Recognition of the flagellar protein FlgN by a helical minibinder

A long helical surface that mixes aliphatic side chains with charged and amide groups sets a binder two tasks at once: covering the hydrocarbon and accommodating polar groups that would otherwise be bathed in water. The flagellar protein FlgN from Bacillaceae presents such a site.

Target sequence: MSLNALTTTLDRLHKLHMSLLDLSKRKTTIIKASEMDQLDGLLKDEQRHLAAIQTVENDLQTHSKQYAESNGRSFDESPTLLQCMETAPEEERETLSDWHGKLTAVIAELKEQNELNQKLVYQSLQFVNMSLSALQPKEEQTNYTRPNDDNKVPAPSRSLFDSKA

Starting minibinder: DKKEKKELKKRKIYLYLALQEFNIEIILFEILENRIFDDHKKKDGSEGVKIKELKKKRPKFEKFYTKAMKILEKELKEE

The two are predicted to dock like this:
Amino acid sequence: MSLNALTTTLDRLHKLHMSLLDLSKRKTTIIKASEMDQLDGLLKDEQRHLAAIQTVENDLQTHSKQYAESNGRSFDESPTLLQCMETAPEEERETLSDWHGKLTAVIAELKEQNELNQKLVYQSLQFVNMSLSALQPKEEQTNYTRPNDDNKVPAPSRSLFDSKA
Amino acid sequence: DKKEKKELKKRKIYLYLALQEFNIEIILFEILENRIFDDHKKKDGSEGVKIKELKKKRPKFEKFYTKAMKILEKELKEE
């Protein structure tokens, strides 16, 4: 009974992470192809998945604590999955260990894909900033005369990336 | 003019993407460290080093994004 509630929550969490991984891989493809029109829908789906993951994570906290209590252990804060396994009867421990492995694997894949997407977004920002710089020729910076320190405007720090933060 | 507005829109989207990828990274690390692993370092009450680093960076990224969006919206309005 307590095991079923916990494993159902773990299954939901795993499914959400698998779906998020699919979205993350599709995002990589869309960024590489510069297909900006497809990003809006994908970002909304991604936000829905993150919200669902946070909800399921809260459920996991509740069910993990209840599971440990059903095994005679009380925790002040929500126990980890490994702590739940330590409280578990031998036959239930294997089931939880399998979920531990599945979640670890999908999260590791997500972290790798997320790192790739971060690099691609950063590269894309660099290209857009270069394109904007070429389109804005009114920024003149002369090295001919030293700028007056009394009137120093940080024109070089007005790079389209740094000055727009 | 039209070309510049297209590039400014792209930058807005990429800035939002950068913030979102960072949010995902924080969430993934929090789940991994807080729910999946048995953190033997919990005896000293410390978070993982990676999570502490990411949490310190988050306000800076959010401030950066908010500032960039304000500037971009103002520039588009004036045109």

The binder has two helices joined by a loop, and the first helix lies along the target. Each mutant is compared with its parent, the best design up to that point. All structures are computed, and every effect on binding is judged from a prediction model's assessment of the interface, not from measurement.

1. The first mutant combines E7Y, K10Y, I36S and F64Y. In the parent, E7 hydrogen-bonds to target S131, K10 lies against target M36 and V128, I36 ends the first helix against target H100 and L103, and F64 reaches target F161 from the second helix. In silico, these mutations should not appreciably alter affinity, and the parent is kept. The binder shifts, and Y7 spreads over target V128, S131, L132 and L135, while Y10 retains only M36 and positions 36 and 64 lose their former partners. Gains and losses may cancel.

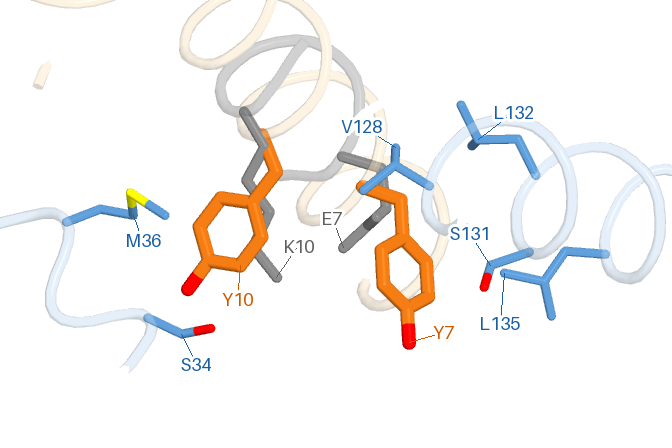
E7Y and K10Y near target M36, V128, S131 and L132, with old side chains in gray, new ones in orange and target residues in blue. Only one of the repeated predictions is pictured each time, with dashes for its possible hydrogen bonds; some don't hold up in repeat predictions, and the text doesn't count them.

2. Next come Y14F, Q20T, E21D and D38K. Binder Y14 sits among target M36, S124, L125 and V128, Q20 grazes target E46, and D38 in the loop meets target L82. Binder E21 forms a salt bridge with target K27 but lies near the like charge of E46. With these mutations, the complex is predicted to hold much as before, so none is retained. In a shifted pose, F14 adds target L39 and V121, T20 rests on target L43 and E46, and K38 largely leaves L82. D21 preserves both the salt bridge and the nearby like charge, so the electrostatic compromise probably persists.

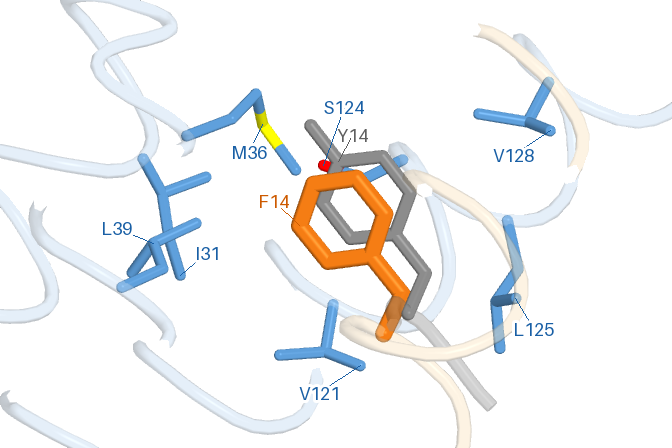
Y14F among target M36, L39, V121, S124, L125 and V128.

3. K67H changes a second-helix residue that has no lasting contact with FlgN. In terms of predicted binding, it is neither a gain nor a loss, and the parent stands. The histidine also stays clear of the target, which is consistent with this result, although the binder moves and its L28 loses contact with target K111.

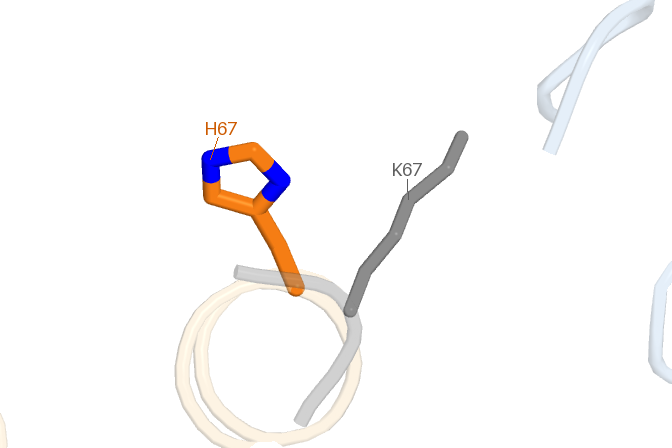
K67H, with the old binder laid onto the new pose and no target residue near enough to draw.

4. This mutant carries L8Q, R11Y, E21A and E75D. Binder L8 and R11 both touch target L132, E21 pairs with target K27, and E75 is outside the interface. The computed effect on binding, judged against the parent, is a reduction, and the set is discarded. Y11 covers target L125, V128, N129 and L132, but Q8 makes only glancing contact, and binder L15 leaves L125 as the pose adjusts. A21 keeps the backbone hydrogen bond to target N114 but offers nothing to K27. Leaving that lysine without its binder partner is a plausible cost, though it cannot be separated from the other changes.

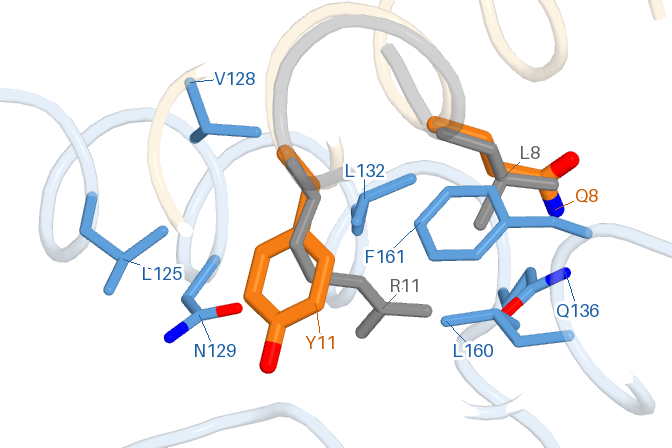
R11Y and L8Q beside target L125, V128, N129, L132 and Q136.

5. F37G alters the loop just beyond the first helix, where the phenylalanine only brushes target H100 and T104. In silico, the mutation should raise affinity, and this mutant becomes the parent. G37 makes a backbone hydrogen bond to H100, and the main chain of neighboring I36 bonds to that of target L81 and L82. As the binder resettles, R11 gains a hydrogen bond to target N129 and I27 loosens from target L50. Glycine lacks bulk and permits unusual backbone angles, so it probably lets the end of the helix fit more closely against FlgN.

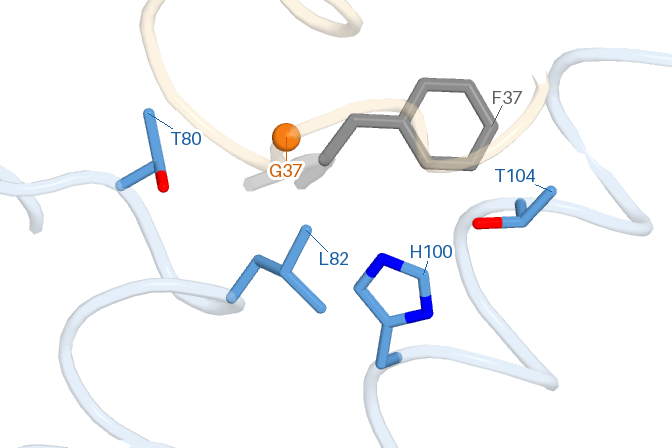
F37G with target T80, L82, H100 and T104.

6. F22Y, I27W, N34L and L72M are made together. Binder F22, I27 and N34 lightly touch target Q118, L50 and T80, respectively, and L72 has no regular partner on FlgN. With these substitutions, the complex is expected to remain about as stable, and the parent is unchanged. W27 reaches target I53, while Y22 and L34 remain marginal and M72 stays out of contact. Extra bulk at these peripheral positions appears to add little.

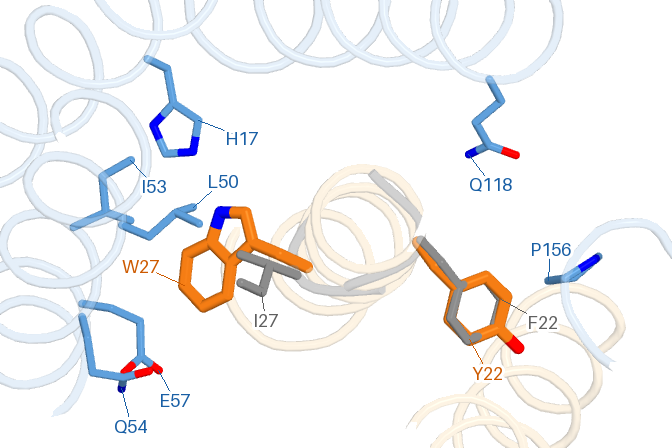
F22Y and I27W with target L50, I53, E57 and Q118.

7. The mutations here are L17M, E25Q, R35K and F61H. Binder L17 contacts target I31, L43 and V121, E25 hydrogen-bonds to target Q118, R35 forms a salt bridge with target E57, and F61 touches target L160. For modelled binding, the set is neither an advance nor a setback, and it is not carried forward. M17 extends to target K27 and L39, Q25 keeps the Q118 bond, and H61 meets target P147. K35 loses the salt bridge but preserves the main-chain bond to target L81. The ion pair may be dispensable, or new contacts elsewhere may offset its loss.

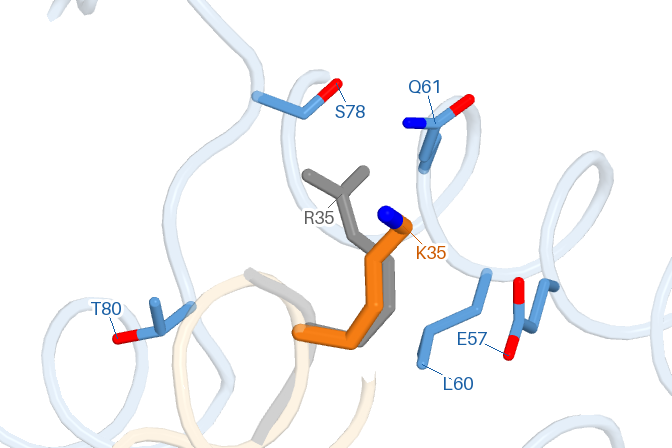
R35K near target E57, L60 and Q61.

8. R11Q, L17A, A18Y and E21N all fall on the first helix. R11 bonds to target N129, L17 occupies the aliphatic patch around target L43, A18 scarcely reaches target V121, and E21 lies near both K27 and E46 of the target. The predicted effect on binding, relative to the parent, is an improvement, and all four mutations pass into a new parent. In the adjusted pose, Y18 lies against target Q118, V121, Y122 and L125, A17 still touches L43 and V121, and binder I13 gains target L39 and D40. N21 hydrogen-bonds to K27 and Q118, while the hydrogen bonds from binder positions 7, 11 and 25 disappear. The tyrosine plausibly fills unused space, and the neutral amide may satisfy K27 without repelling E46, but no one mutation can be credited.

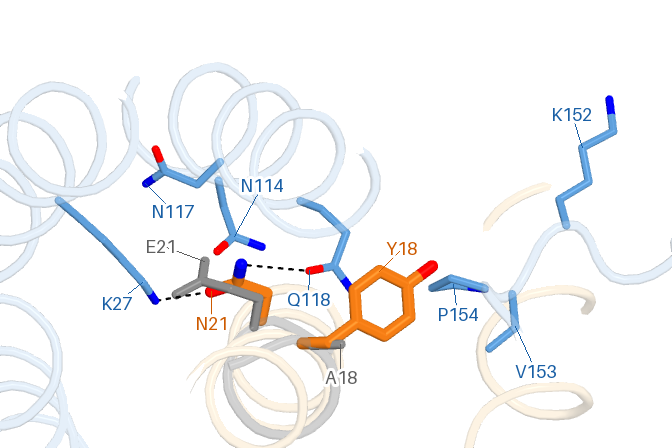
E21N and A18Y with target K27, N114, N117 and Q118.

9. Y16D replaces a first-helix ring that rests on target L43. In silico, it should lower affinity, so the tyrosine stays. The binder adopts a different pose, in which D16 merely grazes target L125. A short carboxylate is a poor cover for leucine and is costly to remove from water, which may explain why the earlier arrangement is lost.

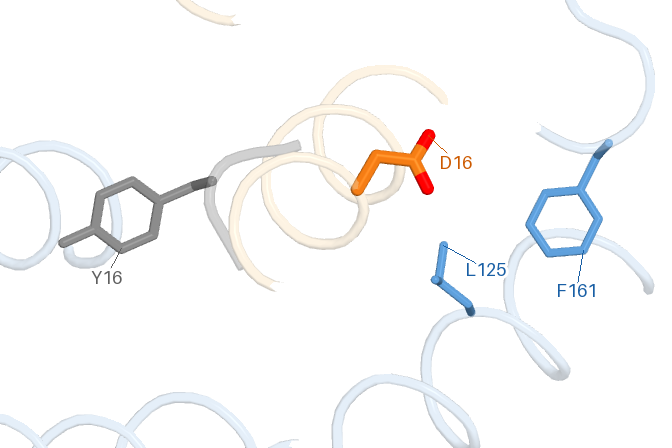
Y16D with target L125 and F161, the old binder laid onto the new pose.

10. E7L changes a residue near the binder's amino terminus that, in the present parent, makes no persistent contact. After this mutation, the modelled complex is about as strong as before, and E7 is retained. L7 does reach target V128, S131 and L132. As with the earlier tyrosine, covering this end of the site seems to bring little benefit.

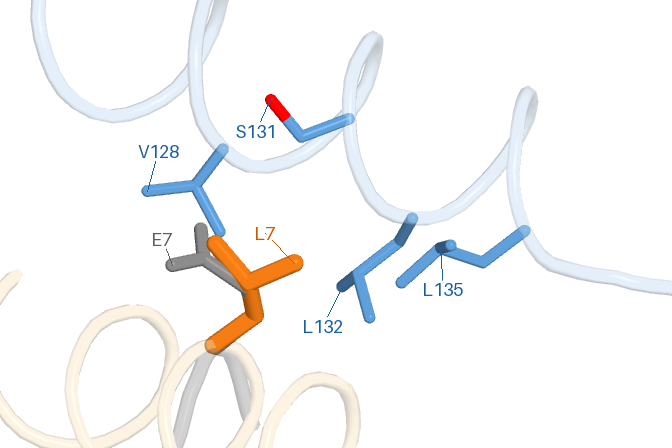
E7L beside target V128, S131, L132 and L135.

11. Y14F now appears alone, at a ring surrounded by target M36, L39, V121, S124 and L125. In terms of predicted binding, it is level with the parent, which is kept. F14 preserves all those contacts and adds target V128. The aromatic ring therefore seems to do the work in this mostly nonpolar patch, with little help from the hydroxyl.

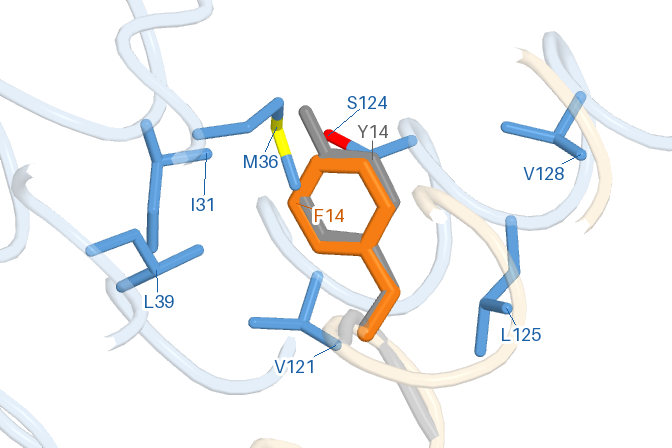
Y14F with target I31, M36, L39, V121, L125 and V128.

12. K50N affects a second-helix lysine with no stable partner on the target. Its computed effect on binding is a reduction, and it is dropped. N50 is likewise out of contact, although binder Y18 loses its hold on target L125. The contacts do not show how the mutation would cause this.

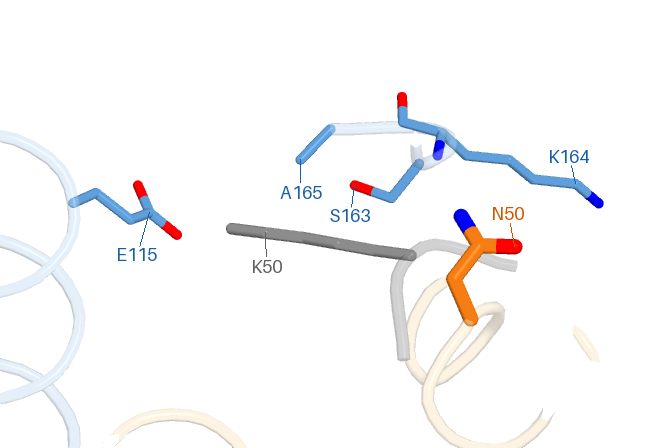
K50N with target E115, S163, K164 and A165.

13. This mutant combines L8E, L32Y, D39Q and K57R. Binder L32 touches target I107 and D39 touches target L82, while L8 and K57 are not engaged in this parent. In silico, the combination should lower affinity, and the parent remains. Y32 adds target T104, Q39 adds target H100, and E8 and R57 find no partners. The larger ring might account for an accompanying shift in pose, but the contacts give no clear cause for the loss.

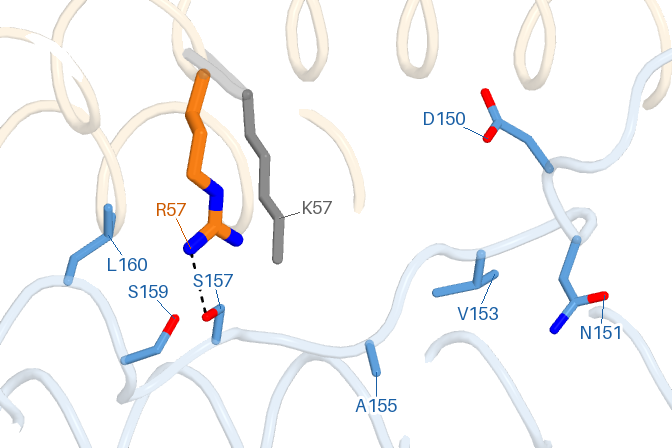
K57R near target D150, N151, V153 and L160.

14. E25N shortens and neutralizes a first-helix side chain that now only skims target N114. Owing to this mutation, the complex is predicted to weaken, and E25 is kept. N25 makes the same faint contact, so the interface offers no explanation. Asparagine favors helices less than either glutamate or the glutamine tried earlier, which could matter here.

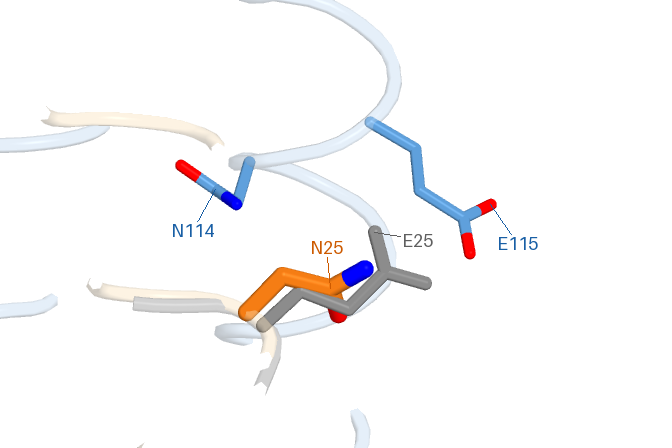
E25N beside target N114 and E115.

15. L15F, A17V, F22E and R35L are spread along the first helix. L15 contacts target L125, A17 meets target L43 and V121, F22 brushes target Q118, and R35 pairs with target E57. In terms of predicted binding, the set is a step backward and is not adopted. F15 turns to target P156, V17 adds target L39, E22 stays marginal, and L35 touches E57 without a salt bridge. The binder moves, separating its I13 from target D40 and its Y16 from L43. Since the mutant containing R35K tolerates losing the ion pair, disturbed packing or a leucine against the charged E57 may be the likelier cost.

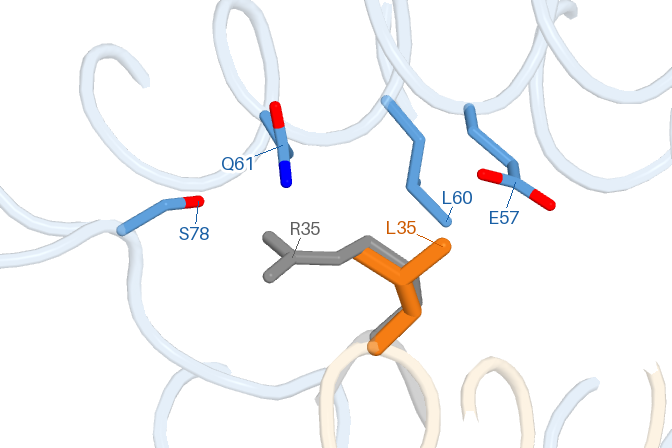
R35L near target E57, L60, Q61 and S78.

The best design overall is mutant 8, which carries R11Q, L17A, A18Y, E21N and F37G. It is predicted to bind far better than the starting design, and its interface is modelled with confidence.

Final sequence: DKKEKKELKKQKIYLYAYLQNFNIEIILFEILENRIGDDHKKKDGSEGVKIKELKKKRPKFEKFYTKAMKILEKELKEE

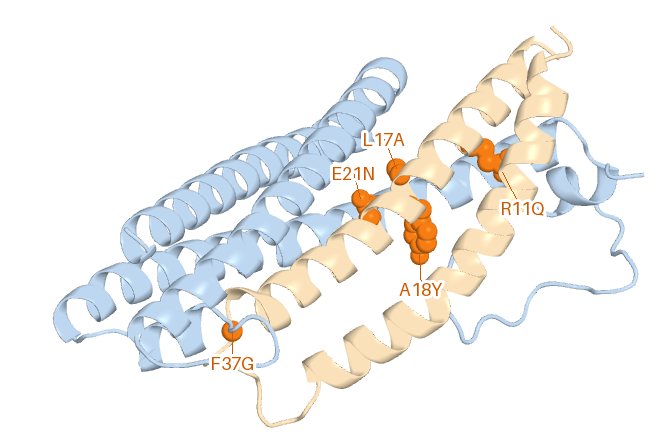
The whole final complex, with the target in pale blue, the binder in pale orange and side chains that differ from the start as orange spheres.

Against FlgN, the predictions favor a long helix with nonpolar stretches on either side of a polar center. Aromatic rings at binder positions 14 and 18 cover the target surface around V121 and L125, with tyrosine or phenylalanine serving at 14. Binder I13 meets target M36 and L39, and Y16 and a small A17 cover target L43. At the center, the favored design uses neutral amides, Q20 toward target E46 and N21 toward target K27 and Q118, although the mutations at 17, 18 and 21 are supported only as a group with R11Q. Farther along, aliphatic residues at binder positions 24, 27, 28 and 32 cover target L50, I107 and L110, and R35 pairs with target E57. Glycine at binder position 37, the one gain traced to a single mutation, appears to let the helix end make further backbone hydrogen bonds with target L81, L82 and H100.

The predictions disfavor aspartate at binder position 16 and asparagine at 25 or 50. Less certainly, they argue against nonpolar residues at 21 and 35, which face target charges. Added hydrophobic contact at peripheral positions such as 7 and 27 brings no predicted gain in the mutants tried.